Interviewer: How does an antibody grip a surface where acidic and basic side chains sit side by side, next to an exposed tryptophan? The target is a bacterial DUF4258 domain-containing protein, and the binder is an antibody Fv.

Target sequence: MNRLNRNEAMKLVQRCLKEGQVSFSSHALEELDADDMTTQDAINVLRGGRIETEAEWERGSWRYRVSTPRYVVVVAFRPELNLVVVTAWRK

Starting Fv: VH: QVQLVQSGAEVKKPGASVKVSCKAFGYTFTDYLYHWVRQAPGQGLEWVGWIDAAEGNTRYAQKFQGRVTMTRDTSISTAYMELSRLRSDDTAVYYCARLLQDFDENDEDYWGQGTMVTVSS VL: DIQMTQSPSSVSASVGDRVTIACQASQSIKNYLNWYQQRPGKAPQLLIYKASTLASGVPSRFSGSGSGTDFTLTINSLQPEDFATYYCQQDRSEYVTFGGGTKLEIK

Folding the sequences together gives this model.
């Protein structure tokens, strides 16, 4: 997957939520639990948050930070509108 | 079992091309990047590039730009690396590898057995 | 490209010794630094990822540390099977680079 700018990435997040799939890595689930977040909390961040930083390449994929005042959710995109939450935390 | 199996050794003359294959077993081929890493006799590891098996896009180390082409055939779960205009200093073992990726649930990488490519006049 | 500089290029040690290998990146790679072990005639094998996390099945005598640009692999109480070549590798960039390697030889 090629690097997306912030606007392209945010549009793709919304497409994945509406028309695709969202999955969570084992690490993301552990971090959600540690910060008393649900998967629905993470999905709400994806729906309502913003991407305010440039993409970062980490471990074989471009990562995008979606944030709200309270949370950060980091995502990577897979083919066929699959969004993977790779980590998340409470600010 | 997850396994990468490479094509056999090749002997080539300078100026020729070589195409090495890497067949994946035991998992969904299209979920991963496939890296190629070479090692000249007695030397260190040198990254050549990767191909995204799903989309077919590639990244090559600058040294190999214009001489390497990576492709794949998803119907047979096989990645390929072709190196053209061979020189004697291209003599190396060429590995394919599935390195760690973020959406992989395990902490293991997988390497093929290596393919010796010998370039001699 | 992010350049990875390993030192030393070789080291002689005895079984039971503690060995430290250094790796330096030309720019920050955060903790996206992996260590590989390669025995003669074999493919490289992942040892440590994210600077300090042991890969599955790797003995606890191996440890990694560092972040940013400076990284260290430590092997406590060397065993005969540890005599191999070690490589650092960054995956912070979509262009992967390896260090030059450190050959660990038995004294």

Designer: The site sets E56 and E58 against R59, R63 and R78, while W57 and P79 offer nonpolar surface. Target residues go unprefixed, and H: and L: mark the binder's heavy and light chains, each numbered sequentially. Every structure and outcome here is computed rather than measured. Each variant is compared with the parent sequence, the best so far, which changes only when a variant improves on it.

Interviewer: L:D91 rests against R59, and their backbones share a hydrogen bond. True or false: L:D91→Y would boost predicted affinity.

Designer: False; it goes down. No reliable pose emerges, so crowding by the larger ring is only a guess.

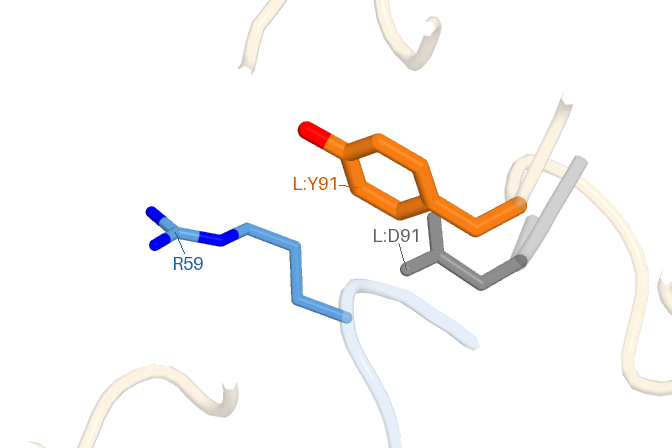
L:D91→Y beside R59, with the old side chain gray, the new one orange and the target blue. These views use one predicted model apiece and draw its polar contacts as dashes; only those that persist from model to model count as bonds in the text.

Interviewer: The framework residue L:Y49 also lies against R59. Characterise the modelled outcome of L:Y49→F.

Designer: Essentially unchanged binding is predicted. Phenylalanine only grazes R59, suggesting that neither the hydroxyl nor close packing matters much here.

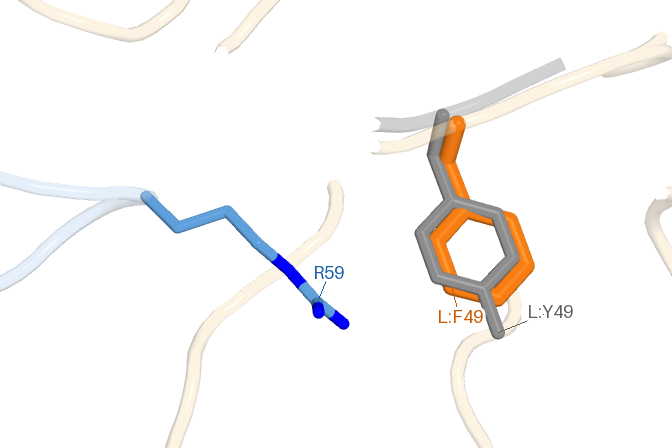
L:Y49→F beside target R59.

Interviewer: H:F103 leans on R78, and L:D91 on R59. Is H:F103→T/L:D91→N a weaker or stronger predicted partner?

Designer: Weaker, it appears, with no dependable pose. Losing the ring, the charge or both could be responsible.

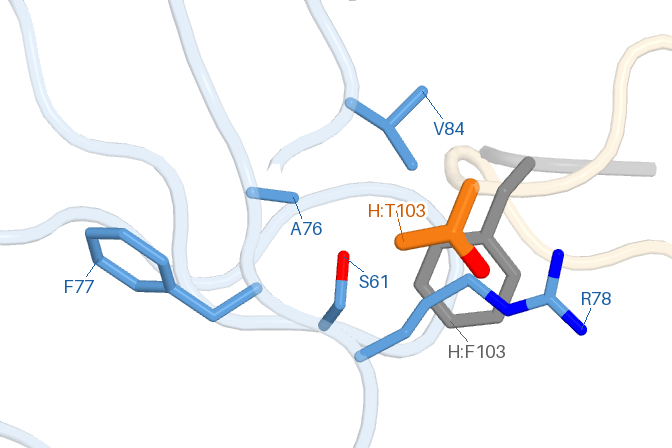
H:F103→T among target S61, A76, R78 and V84.

Interviewer: H:N57 skims M1 and N2, while L:R92 forms a salt bridge with E56 and hydrogen-bonds to the W57 backbone. True or false: H:N57→D/L:R92→Y would raise computed affinity.

Designer: False; it falls, and the binder's placement is uncertain. Tyrosine cannot replace the salt bridge, but the added aspartate may also contribute.

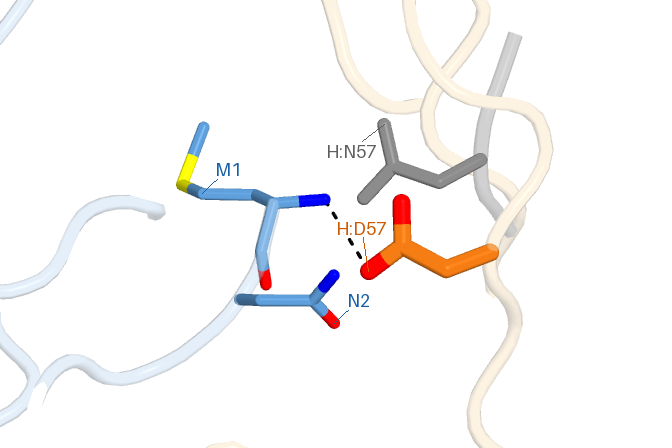
H:N57→D near target M1 and N2.

Interviewer: Characterise L:R92→L, which changes only that partner of E56 and W57.

Designer: Impaired binding is predicted, again without a trustworthy pose. Leucine offers neither charge nor a side-chain hydrogen bond donor, so arginine's polar end probably matters.

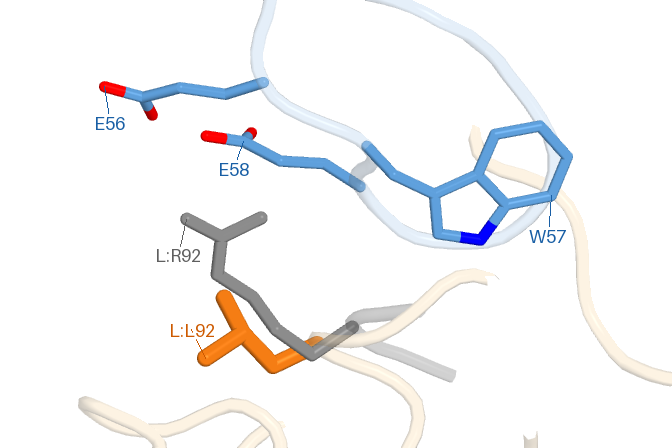
L:R92→L beside target E56, W57 and E58.

Interviewer: H:L33, in the first heavy-chain loop, nestles against W57 and G60. Is H:L33→D weaker or stronger?

Designer: Weaker, by prediction. The new contacts are unresolved, but pressing a carboxylate against tryptophan would plausibly strip away its water for little return.

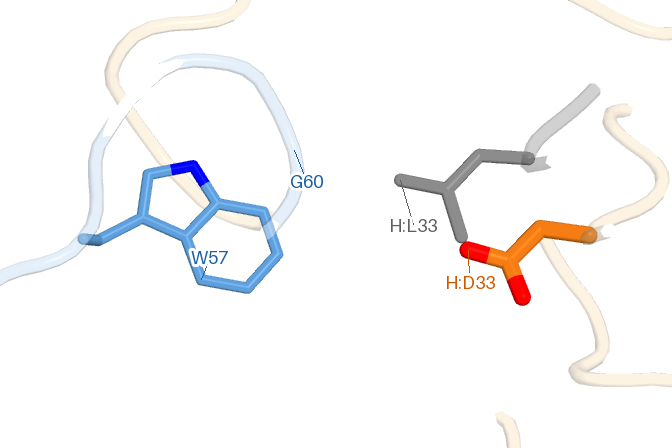
H:L33→D beside target W57 and G60.

Interviewer: True or false: L:D91→S, a smaller side chain at that R59 contact, would boost expected affinity.

Designer: False; it drops, with no settled pose. Tyrosine and serine each lose alone, as does asparagine in combination, suggesting that negative charge near R59 matters more than size.

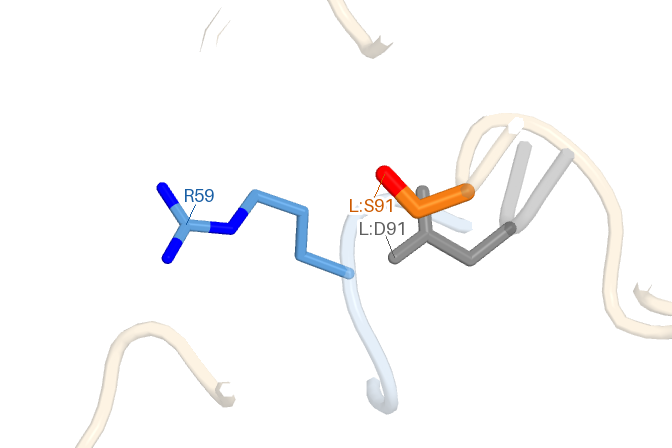
L:D91→S beside target R59.

Interviewer: L:Y32, in the first light-chain loop, hydrogen-bonds to E58 and lies across E58 and R59. Characterise L:Y32→L.

Designer: Improved binding is predicted, and this becomes the parent sequence. Leucine keeps the packing without the hydrogen bond, while H:A54 loses touch with P79. Nonpolar contact with the stems of E58 and R59 may suit this spot better than a hydroxyl does.

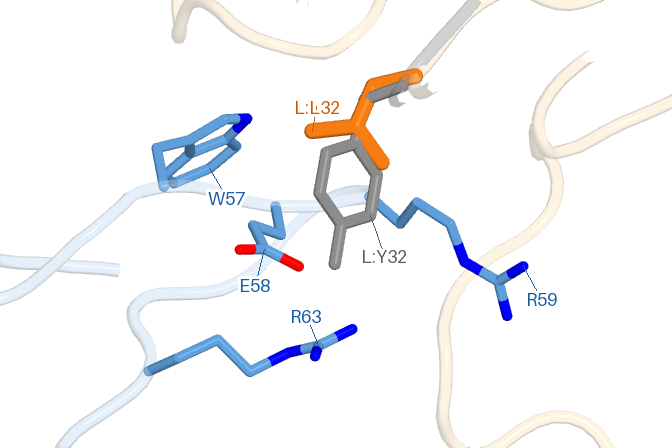
L:Y32→L among target W57, E58, R59 and R63.

Interviewer: In the third heavy-chain loop, H:Q101 brushes R59 and G60, while H:D102 lies against R59 and forms salt bridges with R59 and R63. Is H:Q101→H/H:D102→W predicted to be weaker or stronger?

Designer: Apparently neither, so the parent sequence stays. Histidine hydrogen-bonds to the G60 backbone. H:W102 covers R59, S61, A76, R78 and V84, bonding to S61 and, backbone to backbone, to R59. H:D107 pairs with R59, and H:F103 leaves R78. The new contacts may offset the lost ones.

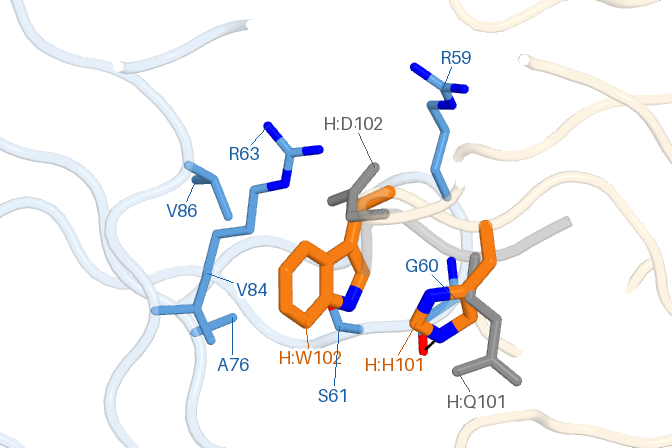
H:Q101→H/H:D102→W among target R59, G60, S61, R63, A76 and V84.

Interviewer: H:D31 lies against R78 in a salt bridge, and H:L100 now hardly reaches R59. True or false: H:D31→F/H:L100→A would boost affinity in the predictions.

Designer: True, predicted affinity rises greatly, and both substitutions are kept. Phenylalanine spans R78 and P79, while alanine's contact stays marginal. H:A54 regains P79, H:Q101 bonds to the G60 backbone, and L:D91 gains a salt bridge with R59. The ring may cover that patch better, or alanine may let the loops settle; neither is isolated.

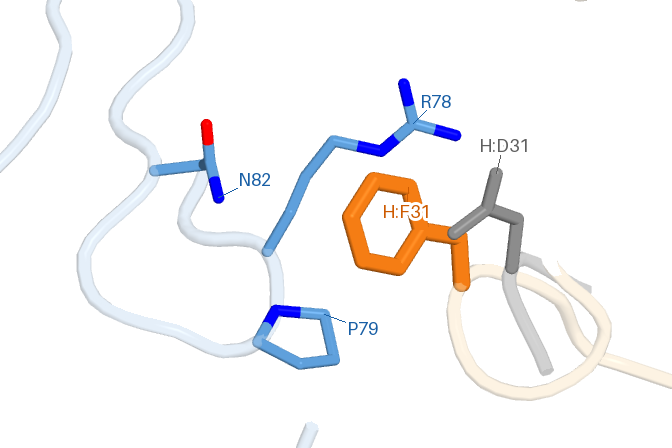
H:D31→F beside target R78, P79 and N82.

Interviewer: H:E55 touches M1 and N2 and hydrogen-bonds to N2, whereas H:E105 has no consistent contact. Characterise H:E55→N/H:E105→V.

Designer: Improved binding is computed, and both join the parent sequence. Asparagine still bonds to N2, valine just reaches S26, the H:Q101 backbone gains a bond to R63, and H:D102 leaves V86. Shedding charges that form no salt bridge with the target may help, though the credit cannot be divided.

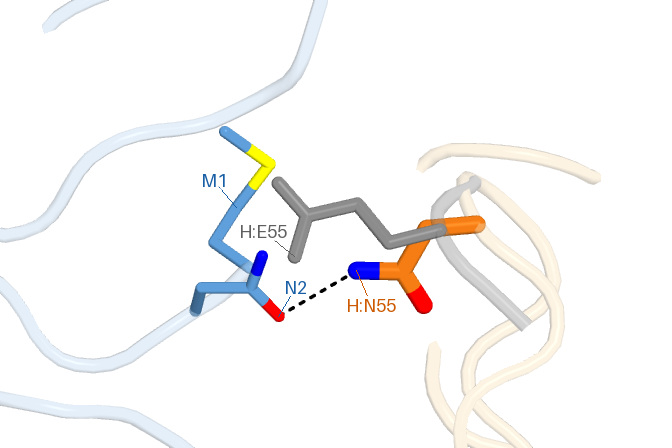
H:E55→N beside target M1 and N2.

Interviewer: H:D102 pairs with R59 and R63, and L:L32 rests on E58 and R59. Is H:D102→S/L:L32→P a weaker or stronger partner?

Designer: Far weaker, as modelled. H:S102 hydrogen-bonds to S61, R63 and the backbone at E58 and R59, but proline makes no lasting contact. Other losses include the H:Y32 bond to R78 and the L:K30 salt bridge to E56. The missing charge, a loop distorted by proline, or both could explain it.

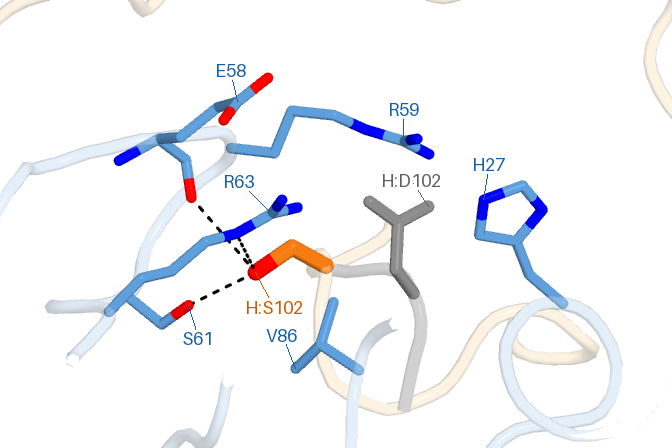
H:D102→S among target E58, R59, S61 and R63.

Interviewer: True or false: L:L32→F, at that same contact with E58 and R59, would lift predicted affinity.

Designer: False; it stays about level, so leucine remains. Phenylalanine covers the same residues, H:D102 reaches V86, and L:K30 nears the like-charged R65. Since a ring is tolerated, tyrosine's earlier drawback is plausibly its hydroxyl.

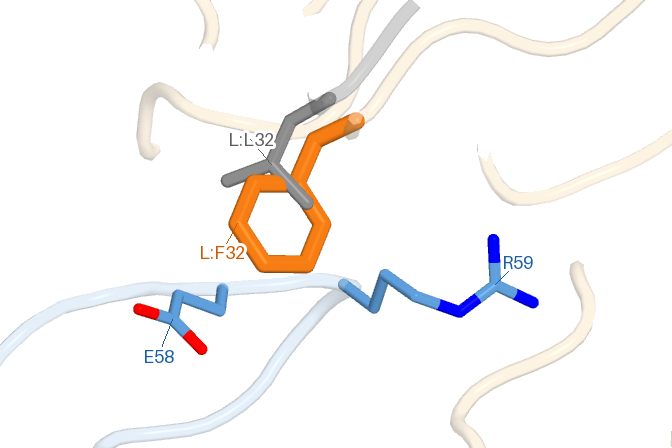
L:L32→F beside target E58 and R59.

Interviewer: H:D52 hydrogen-bonds to the M1 backbone, and the L:S93 backbone bonds to W57. Characterise H:D52→W/L:S93→N.

Designer: Severely impaired binding is predicted. Tryptophan lies on M1 and P79, and L:N93 keeps the backbone bond. However, H:Y32 loses its bond to R78 and H:N55 its bond to N2, while E58 trades L:K30 for L:K50 and sits near the like-charged H:D102. The bulky ring may shift the interface, though asparagine could share the blame.

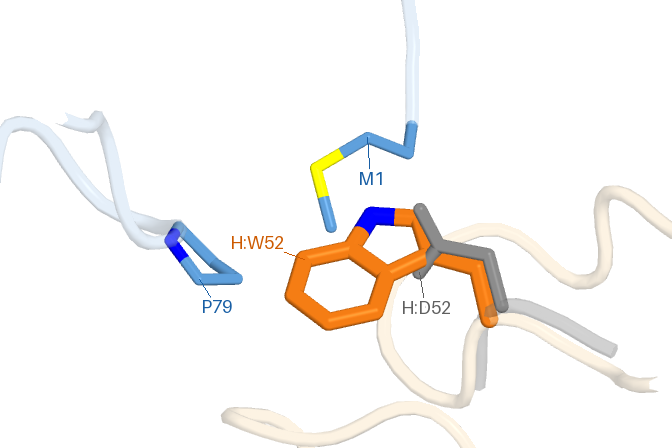
H:D52→W beside target M1 and P79.

Interviewer: H:N55, in the second heavy-chain loop, hydrogen-bonds to N2. Is H:N55→F expected to be weaker or stronger?

Designer: Apparently neither, and asparagine stays. The ring settles against M1 and P79, H:N57 and H:R59 take up contact with N2, and H:Y32 loses its bond to R78. It looks like an even trade.

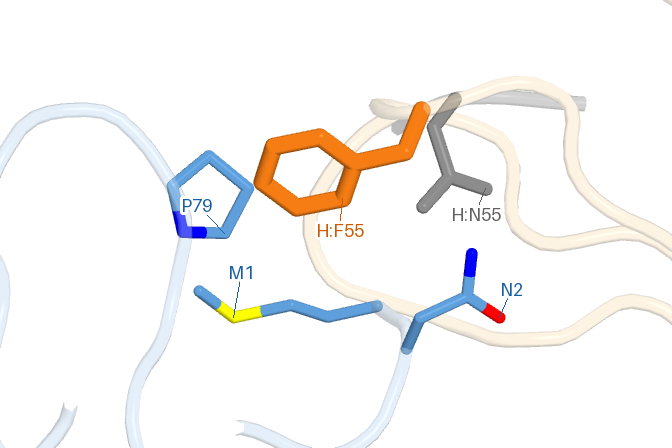
H:N55→F among target M1, N2 and P79.

Interviewer: H:Y32 both lies against R78 and hydrogen-bonds to it. True or false: H:Y32→Q would boost modelled affinity.

Designer: False; it falls steeply. Glutamine scarcely meets R78, the bonds from H:N55 to N2 and H:Q101 to R63 disappear, and L:K30 nears R65. Tyrosine's rigid ring probably braces R78 in a way that a flexible amide cannot.

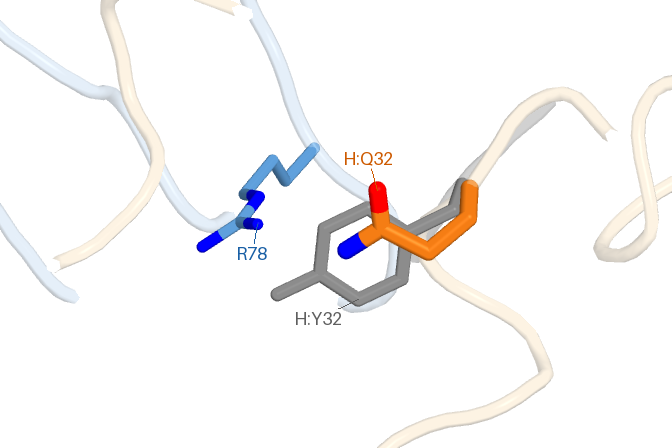
H:Y32→Q beside target R78.

Interviewer: H:D102 pairs with R59 and R63, and L:R92 holds E56 and the W57 backbone. Characterise H:D102→N/L:R92→H.

Designer: Greatly impaired binding is predicted. Asparagine still touches R59 and histidine grazes W57, but neither forms a salt bridge. Also gone are the H:Y32 bond to R78, the H:F103 contact with S61 and the L:K30 pairing with E58. Lost charge pairing is the likely cause, with each substitution's share unknown.

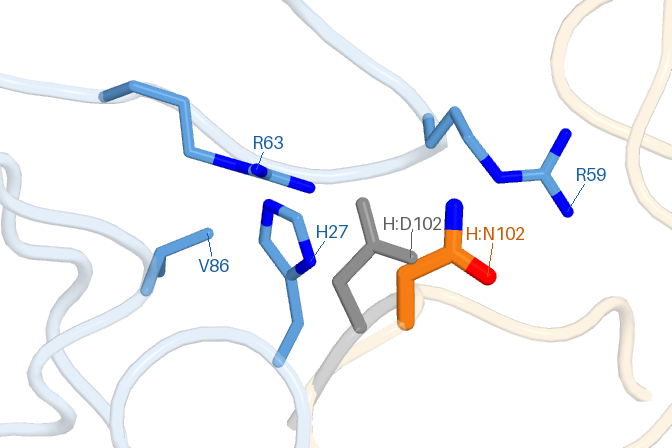
H:D102→N among target H27, R59, R63 and V86.

Interviewer: Which design ranks best overall?

Designer: The one carrying H:D31→F/H:E55→N/H:L100→A/H:E105→V/L:Y32→L. It is predicted to bind far better than the start, with a confidently modelled interface.

Final Fv: VH: QVQLVQSGAEVKKPGASVKVSCKAFGYTFTFYLYHWVRQAPGQGLEWVGWIDAANGNTRYAQKFQGRVTMTRDTSISTAYMELSRLRSDDTAVYYCARLAQDFDVNDEDYWGQGTMVTVSS VL: DIQMTQSPSSVSASVGDRVTIACQASQSIKNLLNWYQQRPGKAPQLLIYKASTLASGVPSRFSGSGSGTDFTLTINSLQPEDFATYYCQQDRSEYVTFGGGTKLEIK

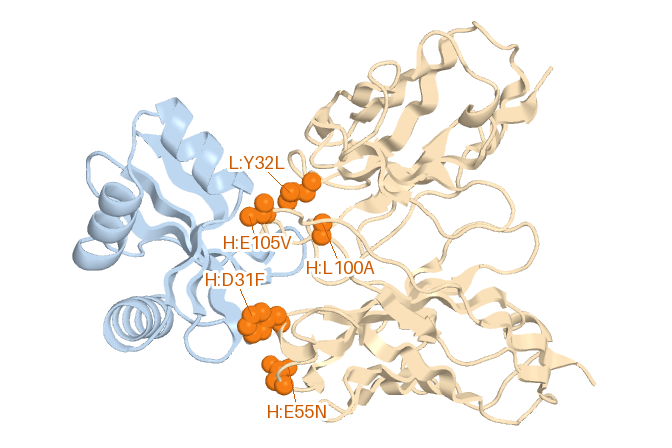
The final complex, with the target pale blue, the binder pale orange and the side chains that differ from the start as orange spheres.

Interviewer: What does this target want from a binder?

Designer: The predictions favor complementary charges along the stretch from E56 to R63: aspartate at L:91 for R59, and arginine at L:92 for E56. L:K30 and H:D102 extend that pattern, although tryptophan at H:102 is tolerated alongside histidine at H:101.

They also favor nonpolar packing, with leucine at H:33 against W57 and leucine or phenylalanine at L:32 across E58 and R59. Aromatic rings surround R78, where the evidence is direct for H:Y32 but comes only from paired substitutions for H:F31 and H:F103. There is latitude at H:55 and L:49, which both accept phenylalanine.

They argue against removing the charge at L:91 or L:92, putting an acid at H:33, or swapping the H:32 ring for glutamine. Proline at L:32, tryptophan at H:52 and small neutral residues at H:102 are also suspect, though each appears only with another substitution.